How can a small protein grip a surface that mixes oily side chains with flexible positive charges and exposed backbone? The target posing this problem is an ATP-binding cassette domain-containing protein from Enterobacterales, and the binder is a 93-residue minibinder. All structures and binding effects here come from computation, and none has been measured.

Target sequence: LGMVFQNFNLFPHMTVLANCTFALKLALRMAGAQAEAVARDYLQKVNVLDQAEKYPGELSGGQQQRVAIARALCLQ

Starting binder: SRLSSEIEYLGDLLVDYADLLAPSEFKMWVDSFIENSAKNLSKKEFKELKKALSNFAKKNQKEVFKLKAQFRKGELSREETKEALVALVKANQ

Predicted complex (target, then binder):
């Protein structure tokens, strides 16, 4: 359950938002609009929503970790 | 069939998410799909999917990049892009 989401590594060529929505659509088969709303909510909770349209390579290591945490939390 | 439905769904995800993937990232991305498909398929169907997608990930990443680039440039519609991606997967069955 949420296997891809055990890996801290983000997909570098997907945006922050896409890393989260992909996990939701893959694991929970969530509709795209719902997946986006849920992902944005959790990205806000970890204070990286303003980075949603950036790619992981544009982020600090701490920001990348927060995105990975948000992705994992989306799936709980 | 459920196997056909999973391949169609992979096509949708490839259009939506596979913007630009490095070779090692492409395989990891496809492997994530395989692992999450097990709950949706019989044992036999899962074995077939895993074999096809493992070959697809190994052999077709350049074609995937080309199709996505054509889609981004407006040279292919979303449906044309998805159909081409699904065809690449089915060619590995």
């Amino acid at each position: 359950l949420g296997m891809v989401f055990q890996n801290f590594n983000l997909f570098p060529h997907m945006t922050v938002l896409a890393n989260c929505t992909f996990a939701l659509k893959l694991a929970l088969r969530m509709a795209g609009a719902q997946a986006e709303a849920v992902a944005r909510d959790y990205l806000q909770k970890v204070n990286v929503l303003d980075q949603a349209e950036k790619y992981p390579g544009e982020l600090s290591g701490g920001q990348q970790q927060r995105v990975a945490i948000a992705r994992a939390l989306c799936l709980q | 069939s459920r196997l056909s439905s999973e391949i169609e769904y992979l096509g949708d995800l490839l259009v939506d998410y596979a913007d630009l993937l490095a070779p090692s990232e492409f395989k990891m991305w496809v492997d994530s799909f395989i692992e999450n498909s097990a709950k949706n398929l019989s044992k036999k169907e899962f074995k077939e999917l895993k074999k096809a997608l493992s070959n697809f990930a190994k052999k077709n990443q350049k074609e995937v990049f080309k199709l996505k680039a054509q889609f981004r440039k407006g040279e292919l519609s979303r449906e044309e892009t998805k159909e081409a991606l699904v065809a690449l997967v089915k060619a590995n069955q």

Each round makes replacements in the incumbent, the best binder so far, and is judged against it.

Q: In the binder's first helix, Tyr17 lies against target Met14, Phe22 and Lys25 and hydrogen-bonds to Thr21 and the Phe22 backbone. Second-helix Asn40 grazes target Arg29. What do Y17V and N40D do?

A: The pair underperforms in silico and cannot be placed reliably. Valine lacks tyrosine's reach and hydroxyl, a plausible cause, though Asp40 may contribute.

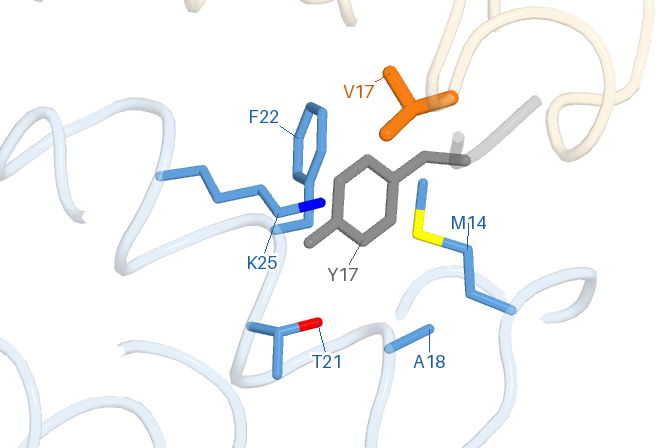
Y17V beside target Met14, Thr21, Phe22 and Lys25, with the old side chain gray, the new orange and target residues blue. These views use one predicted model apiece and draw its polar contacts as dashes; the text follows the consensus of the predictions, so the two can differ.

Q: Binder loop residue Leu20 brushes target His13, and second-helix Phe33 rests on target Leu26. How do L20Q and F33I fare?

A: They are predicted to strengthen binding, and both carry forward. Gln20 meets target Met14 and hydrogen-bonds to Thr15, including its backbone, while Ile33 keeps the Leu26 contact. An amide may suit this polar spot, but neither replacement is isolated.

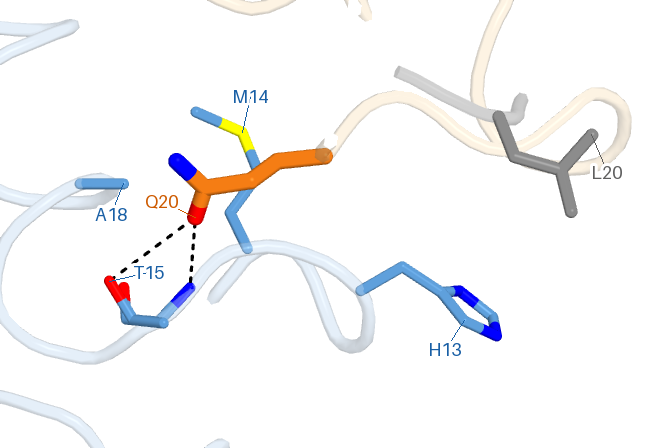
L20Q near target His13, Met14 and Thr15, with the old binder laid onto the new pose.

Q: Gln20 holds target Met14 and Thr15. Second-helix Glu25 lies along target Phe11, Pro12 and His13, hydrogen-bonding to the His13 backbone. What follows from Q20L with E25I?

A: The variant scores far below the incumbent, with no dependable binding mode. Leu20 was accommodated at the start, so suspicion falls on Ile25, whose side chain cannot hydrogen-bond.

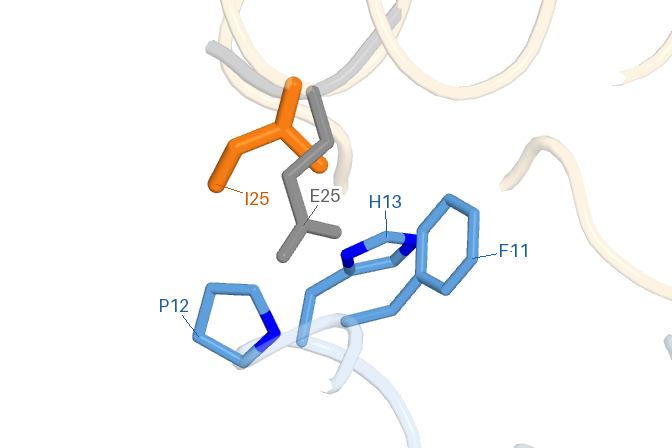
E25I beside target Phe11, Pro12 and His13.

Q: First-helix Glu6 forms a salt bridge with target Arg29, and Glu25 bonds to the target's His13 backbone. What about E6D with E25Y?

A: Binding is predicted to be much weaker, and the placement is uncertain. Aspartate may be too short for the bridge, or tyrosine may fit the target loop poorly.

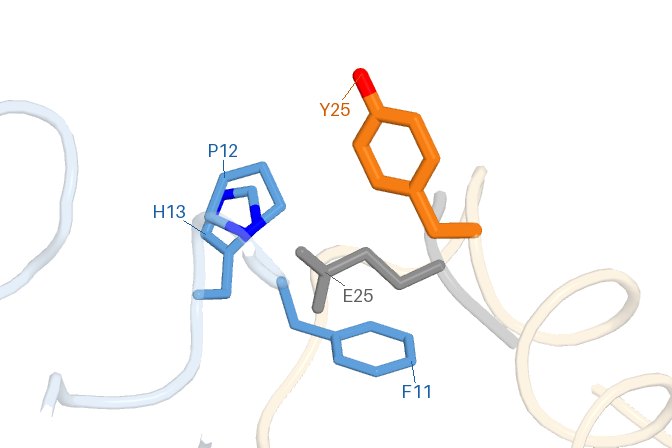
E25Y near target Phe11, Pro12 and His13, with the variant laid onto the earlier pose.

Q: Gln20 touches target Met14 and hydrogen-bonds to Thr15. What does Q20E do alone?

A: It scores about level with the incumbent, which stays. Glu20 trades those contacts for target Ala18, and binder Ile33 gains target Phe22. The Thr15 bonds therefore seem dispensable, at least with this compensation.

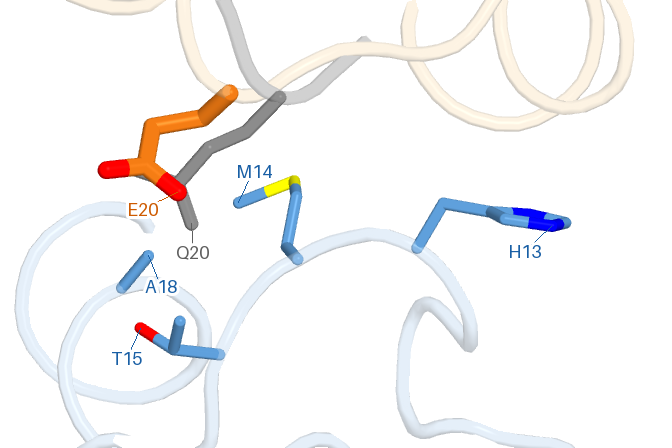
Q20E among target Met14, Thr15 and Ala18.

Q: With Glu6 paired to target Arg29 and Glu25 to target His13, what comes of E6M and E25Y?

A: The combination is predicted to destabilize the complex, and no trustworthy pose emerges. Both carboxylates disappear, so either lost polar contact could be responsible.

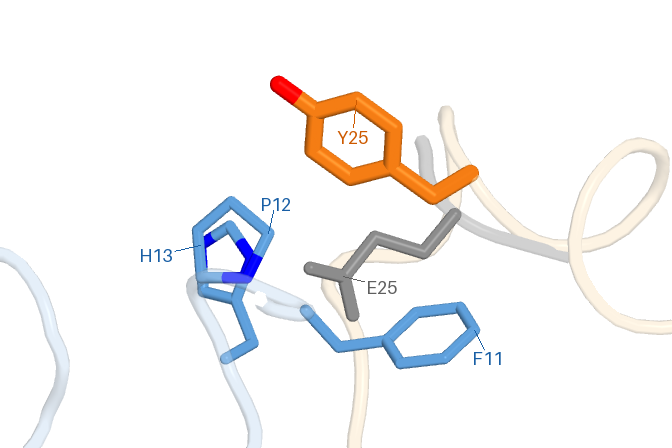
E25Y by target Phe11, Pro12 and His13, with this variant overlaid on the earlier pose.

Q: Tyr17 nestles among target Met14, Ala18, Phe22 and Lys25, bonding to Thr21 and the Phe22 backbone. The binder's own Ala18, in its loop, has no lasting target contact. What do Y17F and A18Y change?

A: This design is predicted to bind more weakly. Phe17 keeps the packing but loses the hydrogen bonds, and Tyr18 finds no steady partner. The hydroxyl at 17 probably matters, although Tyr18 could also disturb the binder's loop.

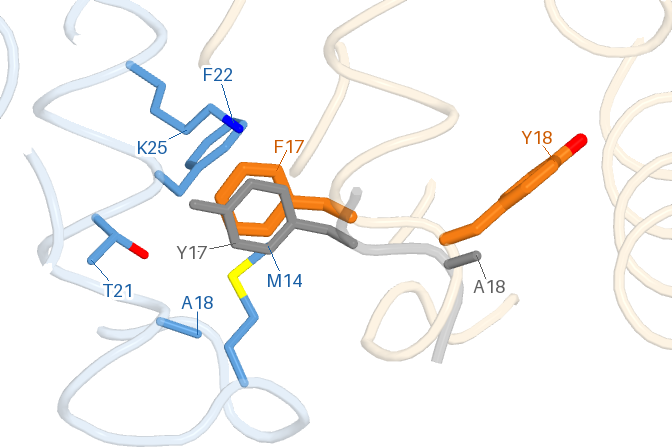
Y17F and A18Y with target Met14, Ala18, Thr21, Phe22 and Lys25.

Q: First-helix Asp16 makes a salt bridge with target Lys25. What is the effect of D16Q?

A: It underperforms by a wide margin in silico, leaving the pose unresolved. Glutamine is polar but neutral, suggesting that the lysine needs an opposite charge.

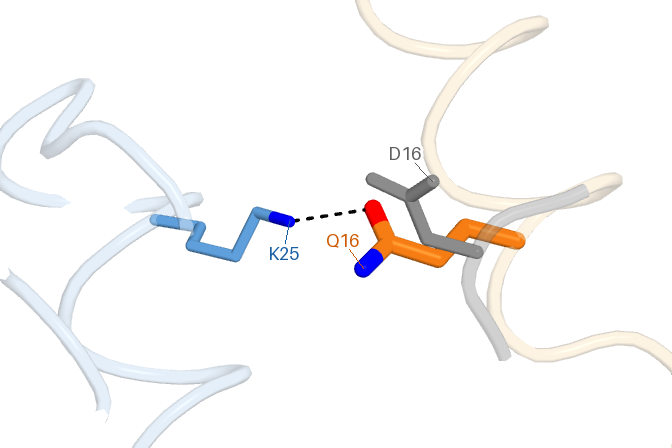
D16Q beside target Lys25.

Q: How does D16M fare at that same bridge to target Lys25?

A: It is predicted to weaken binding sharply, again without a convincing pose. Methionine could in principle lie along the lysine's hydrocarbon stem, but both neutral substitutes point to a need for the carboxylate.

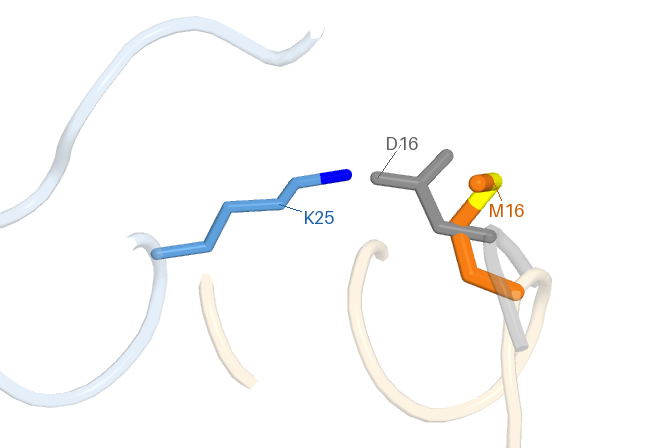
D16M near target Lys25, with the variant laid onto the earlier pose.

Q: Glu6 pairs with target Arg29, and second-helix Asn36 leans on target Leu26. What happens with E6M and N36R?

A: The result scores far below the incumbent and has no reliable placement. Removing an acid and adding a base near target Lys25 and Arg29 is probably unfavorable, though the two effects cannot be separated.

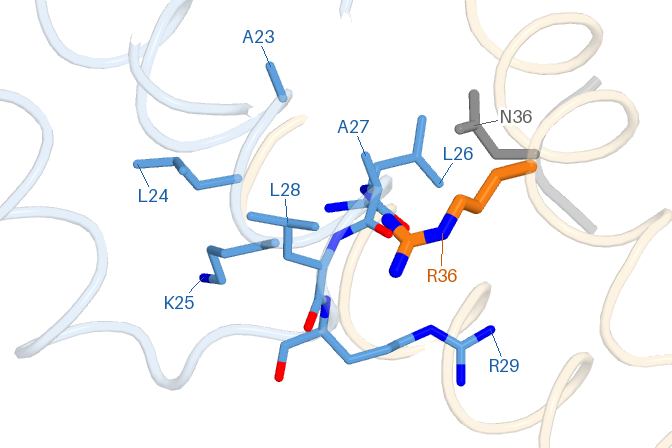
N36R near target Lys25, Leu26 and Arg29, with the variant overlaid on the earlier pose.

Q: Second-helix Met28 contacts target Phe11. What does M28H do?

A: Predicted binding is essentially unchanged, so Met28 stays. His28 still meets Phe11, and binder Ile33 picks up target Phe22. A small ring apparently serves about as well as a flexible chain.

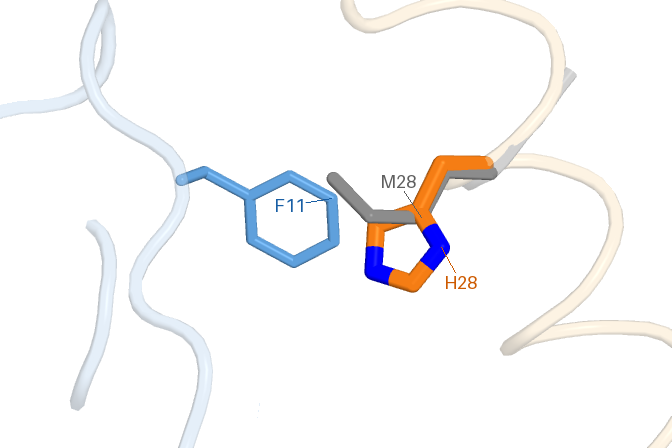
M28H beside target Phe11.

Q: Glu6 bridges to target Arg29, while Ile33 touches target Leu26. How do E6R and I33V perform?

A: They underperform in silico. The binder adopts a different pose, with Arg6 lacking a steady partner and Val33 against target His13. Charge reversal opposite Arg29 is a likely cause, but the smaller valine may share the blame.

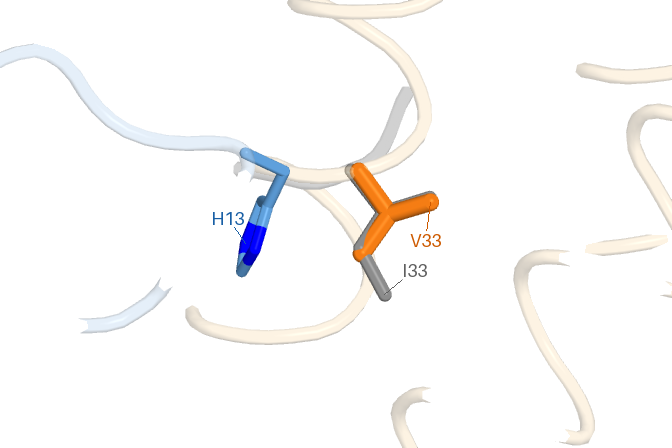
I33V near target His13, with the old binder laid onto the new pose.

Q: Second-helix Trp29 sits against target Phe11 and Phe22. What results from W29F?

A: The variant is predicted to bind more tightly and becomes the incumbent. Phe29 keeps both aromatic partners, while binder Leu21 now reaches target Phe11 and binder Ser32 reaches target Phe22. The smaller ring probably lets its neighbors settle closer.

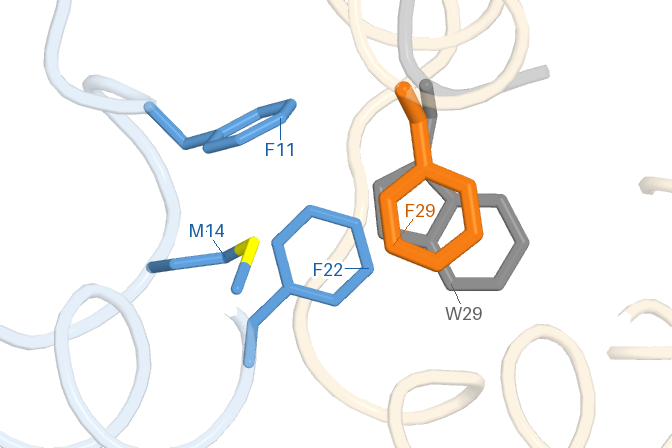
W29F among target Phe11, Met14 and Phe22.

Q: Glu25 lines the target loop from Phe11 to His13, and Met28 touches target Phe11. What do E25M and M28W bring?

A: They are predicted to destabilize the complex greatly. Met25 retains only His13, without the hydrogen bond, and Trp28 stays on Phe11. Binder Phe29 gains target Met14 but, like Leu21, loses Phe11, and Ser32 loses Phe22. The missing bond, the added bulk or both may unseat the aromatic packing.

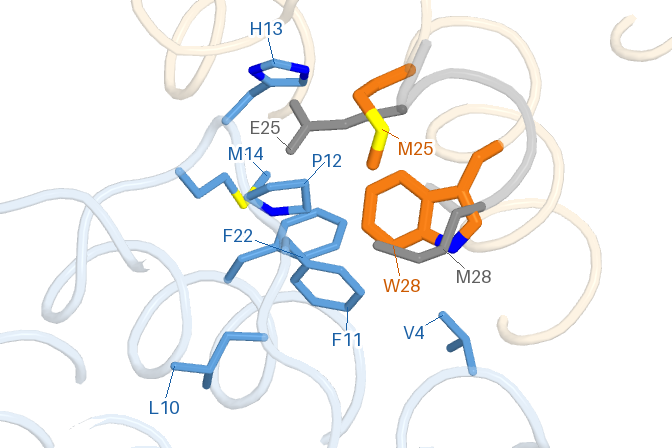
E25M and M28W with target Phe11, Pro12, His13, Met14 and Phe22.

Q: Ile33 rests on target Leu26, and second-helix Glu35 has no persistent target contact. What about I33F with E35F?

A: The pair outperforms the incumbent in silico, and both are kept. The restored Phe33 touches Leu26, Phe35 finds no steady partner, and binder Tyr17 loses a bond to the target's Thr21 backbone. These contacts do not explain the gain.

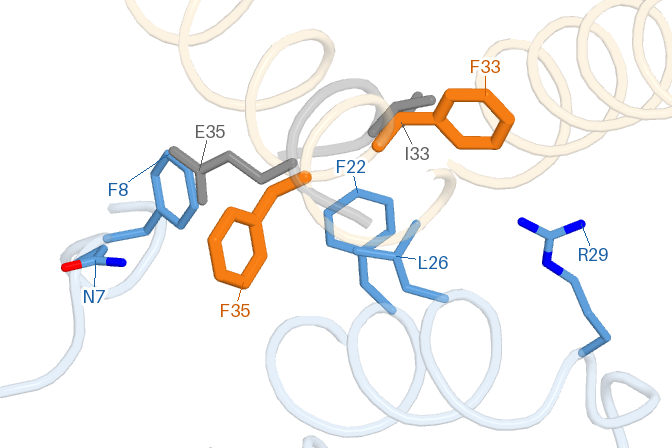
I33F and E35F with target Phe8, Phe22, Leu26 and Arg29.

Q: First-helix Tyr9 lies against target Lys25 and Arg29 and hydrogen-bonds to the Lys25 backbone. Met28 now touches target Phe8 and Phe11. How do Y9R and M28F fare?

A: They score below the incumbent. Arg9 loses Lys25 and sits against the like-charged Arg29, while Phe28 keeps only Phe11. Binder Phe29 gains target Met14, and Ser32 loses target Phe22. Repulsion and the lost hydrogen bond are plausible causes, though Phe28 may also contribute.

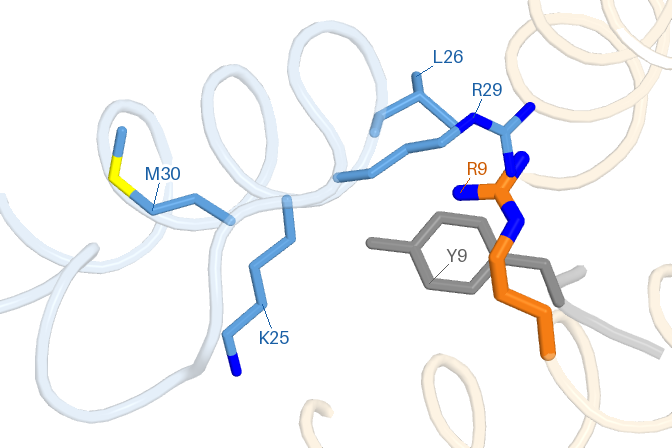
Y9R near target Lys25, Leu26 and Arg29.

The best design overall comes from round 15 and carries L20Q, W29F and E35F, with position 33 back at phenylalanine. It scores far above the start, and its interface is predicted with confidence.

Final binder: SRLSSEIEYLGDLLVDYADQLAPSEFKMFVDSFIFNSAKNLSKKEFKELKKALSNFAKKNQKEVFKLKAQFRKGELSREETKEALVALVKANQ

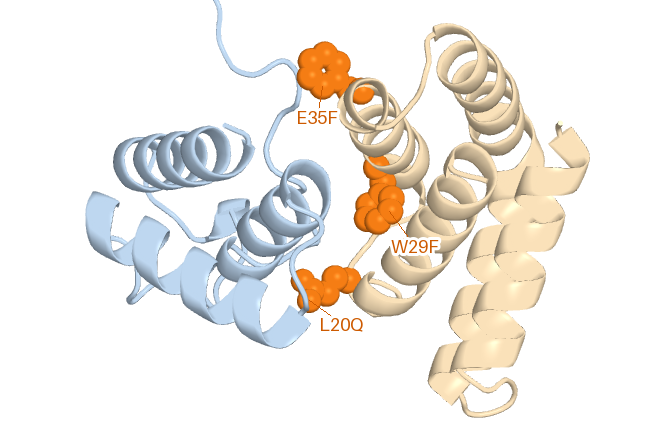
The final complex, with the target pale blue, the binder pale orange and side chains that differ from the start as orange spheres.

For the target's positive charges, the predictions favor binder Asp16 opposite Lys25 and Glu6 opposite Arg29, with Tyr9 and Leu13 along the lysine. They favor polar groups within the packed surface too: Tyr17 bonding to target Thr21 and Phe22, and Glu25 to the target's His13 backbone. Position 20 accepts glutamine or glutamate.

On the oily patch, they favor phenylalanine over tryptophan at binder 29, against target Phe11 and Phe22, with methionine or histidine at 28 and a sizable hydrophobe at 33 over target Leu26. The clearest thing to avoid is neutralizing Asp16. Evidence from paired replacements also argues against changing Glu6, Tyr17 or Glu25, putting large aromatics at 28, or adding arginine near the target's positive charges.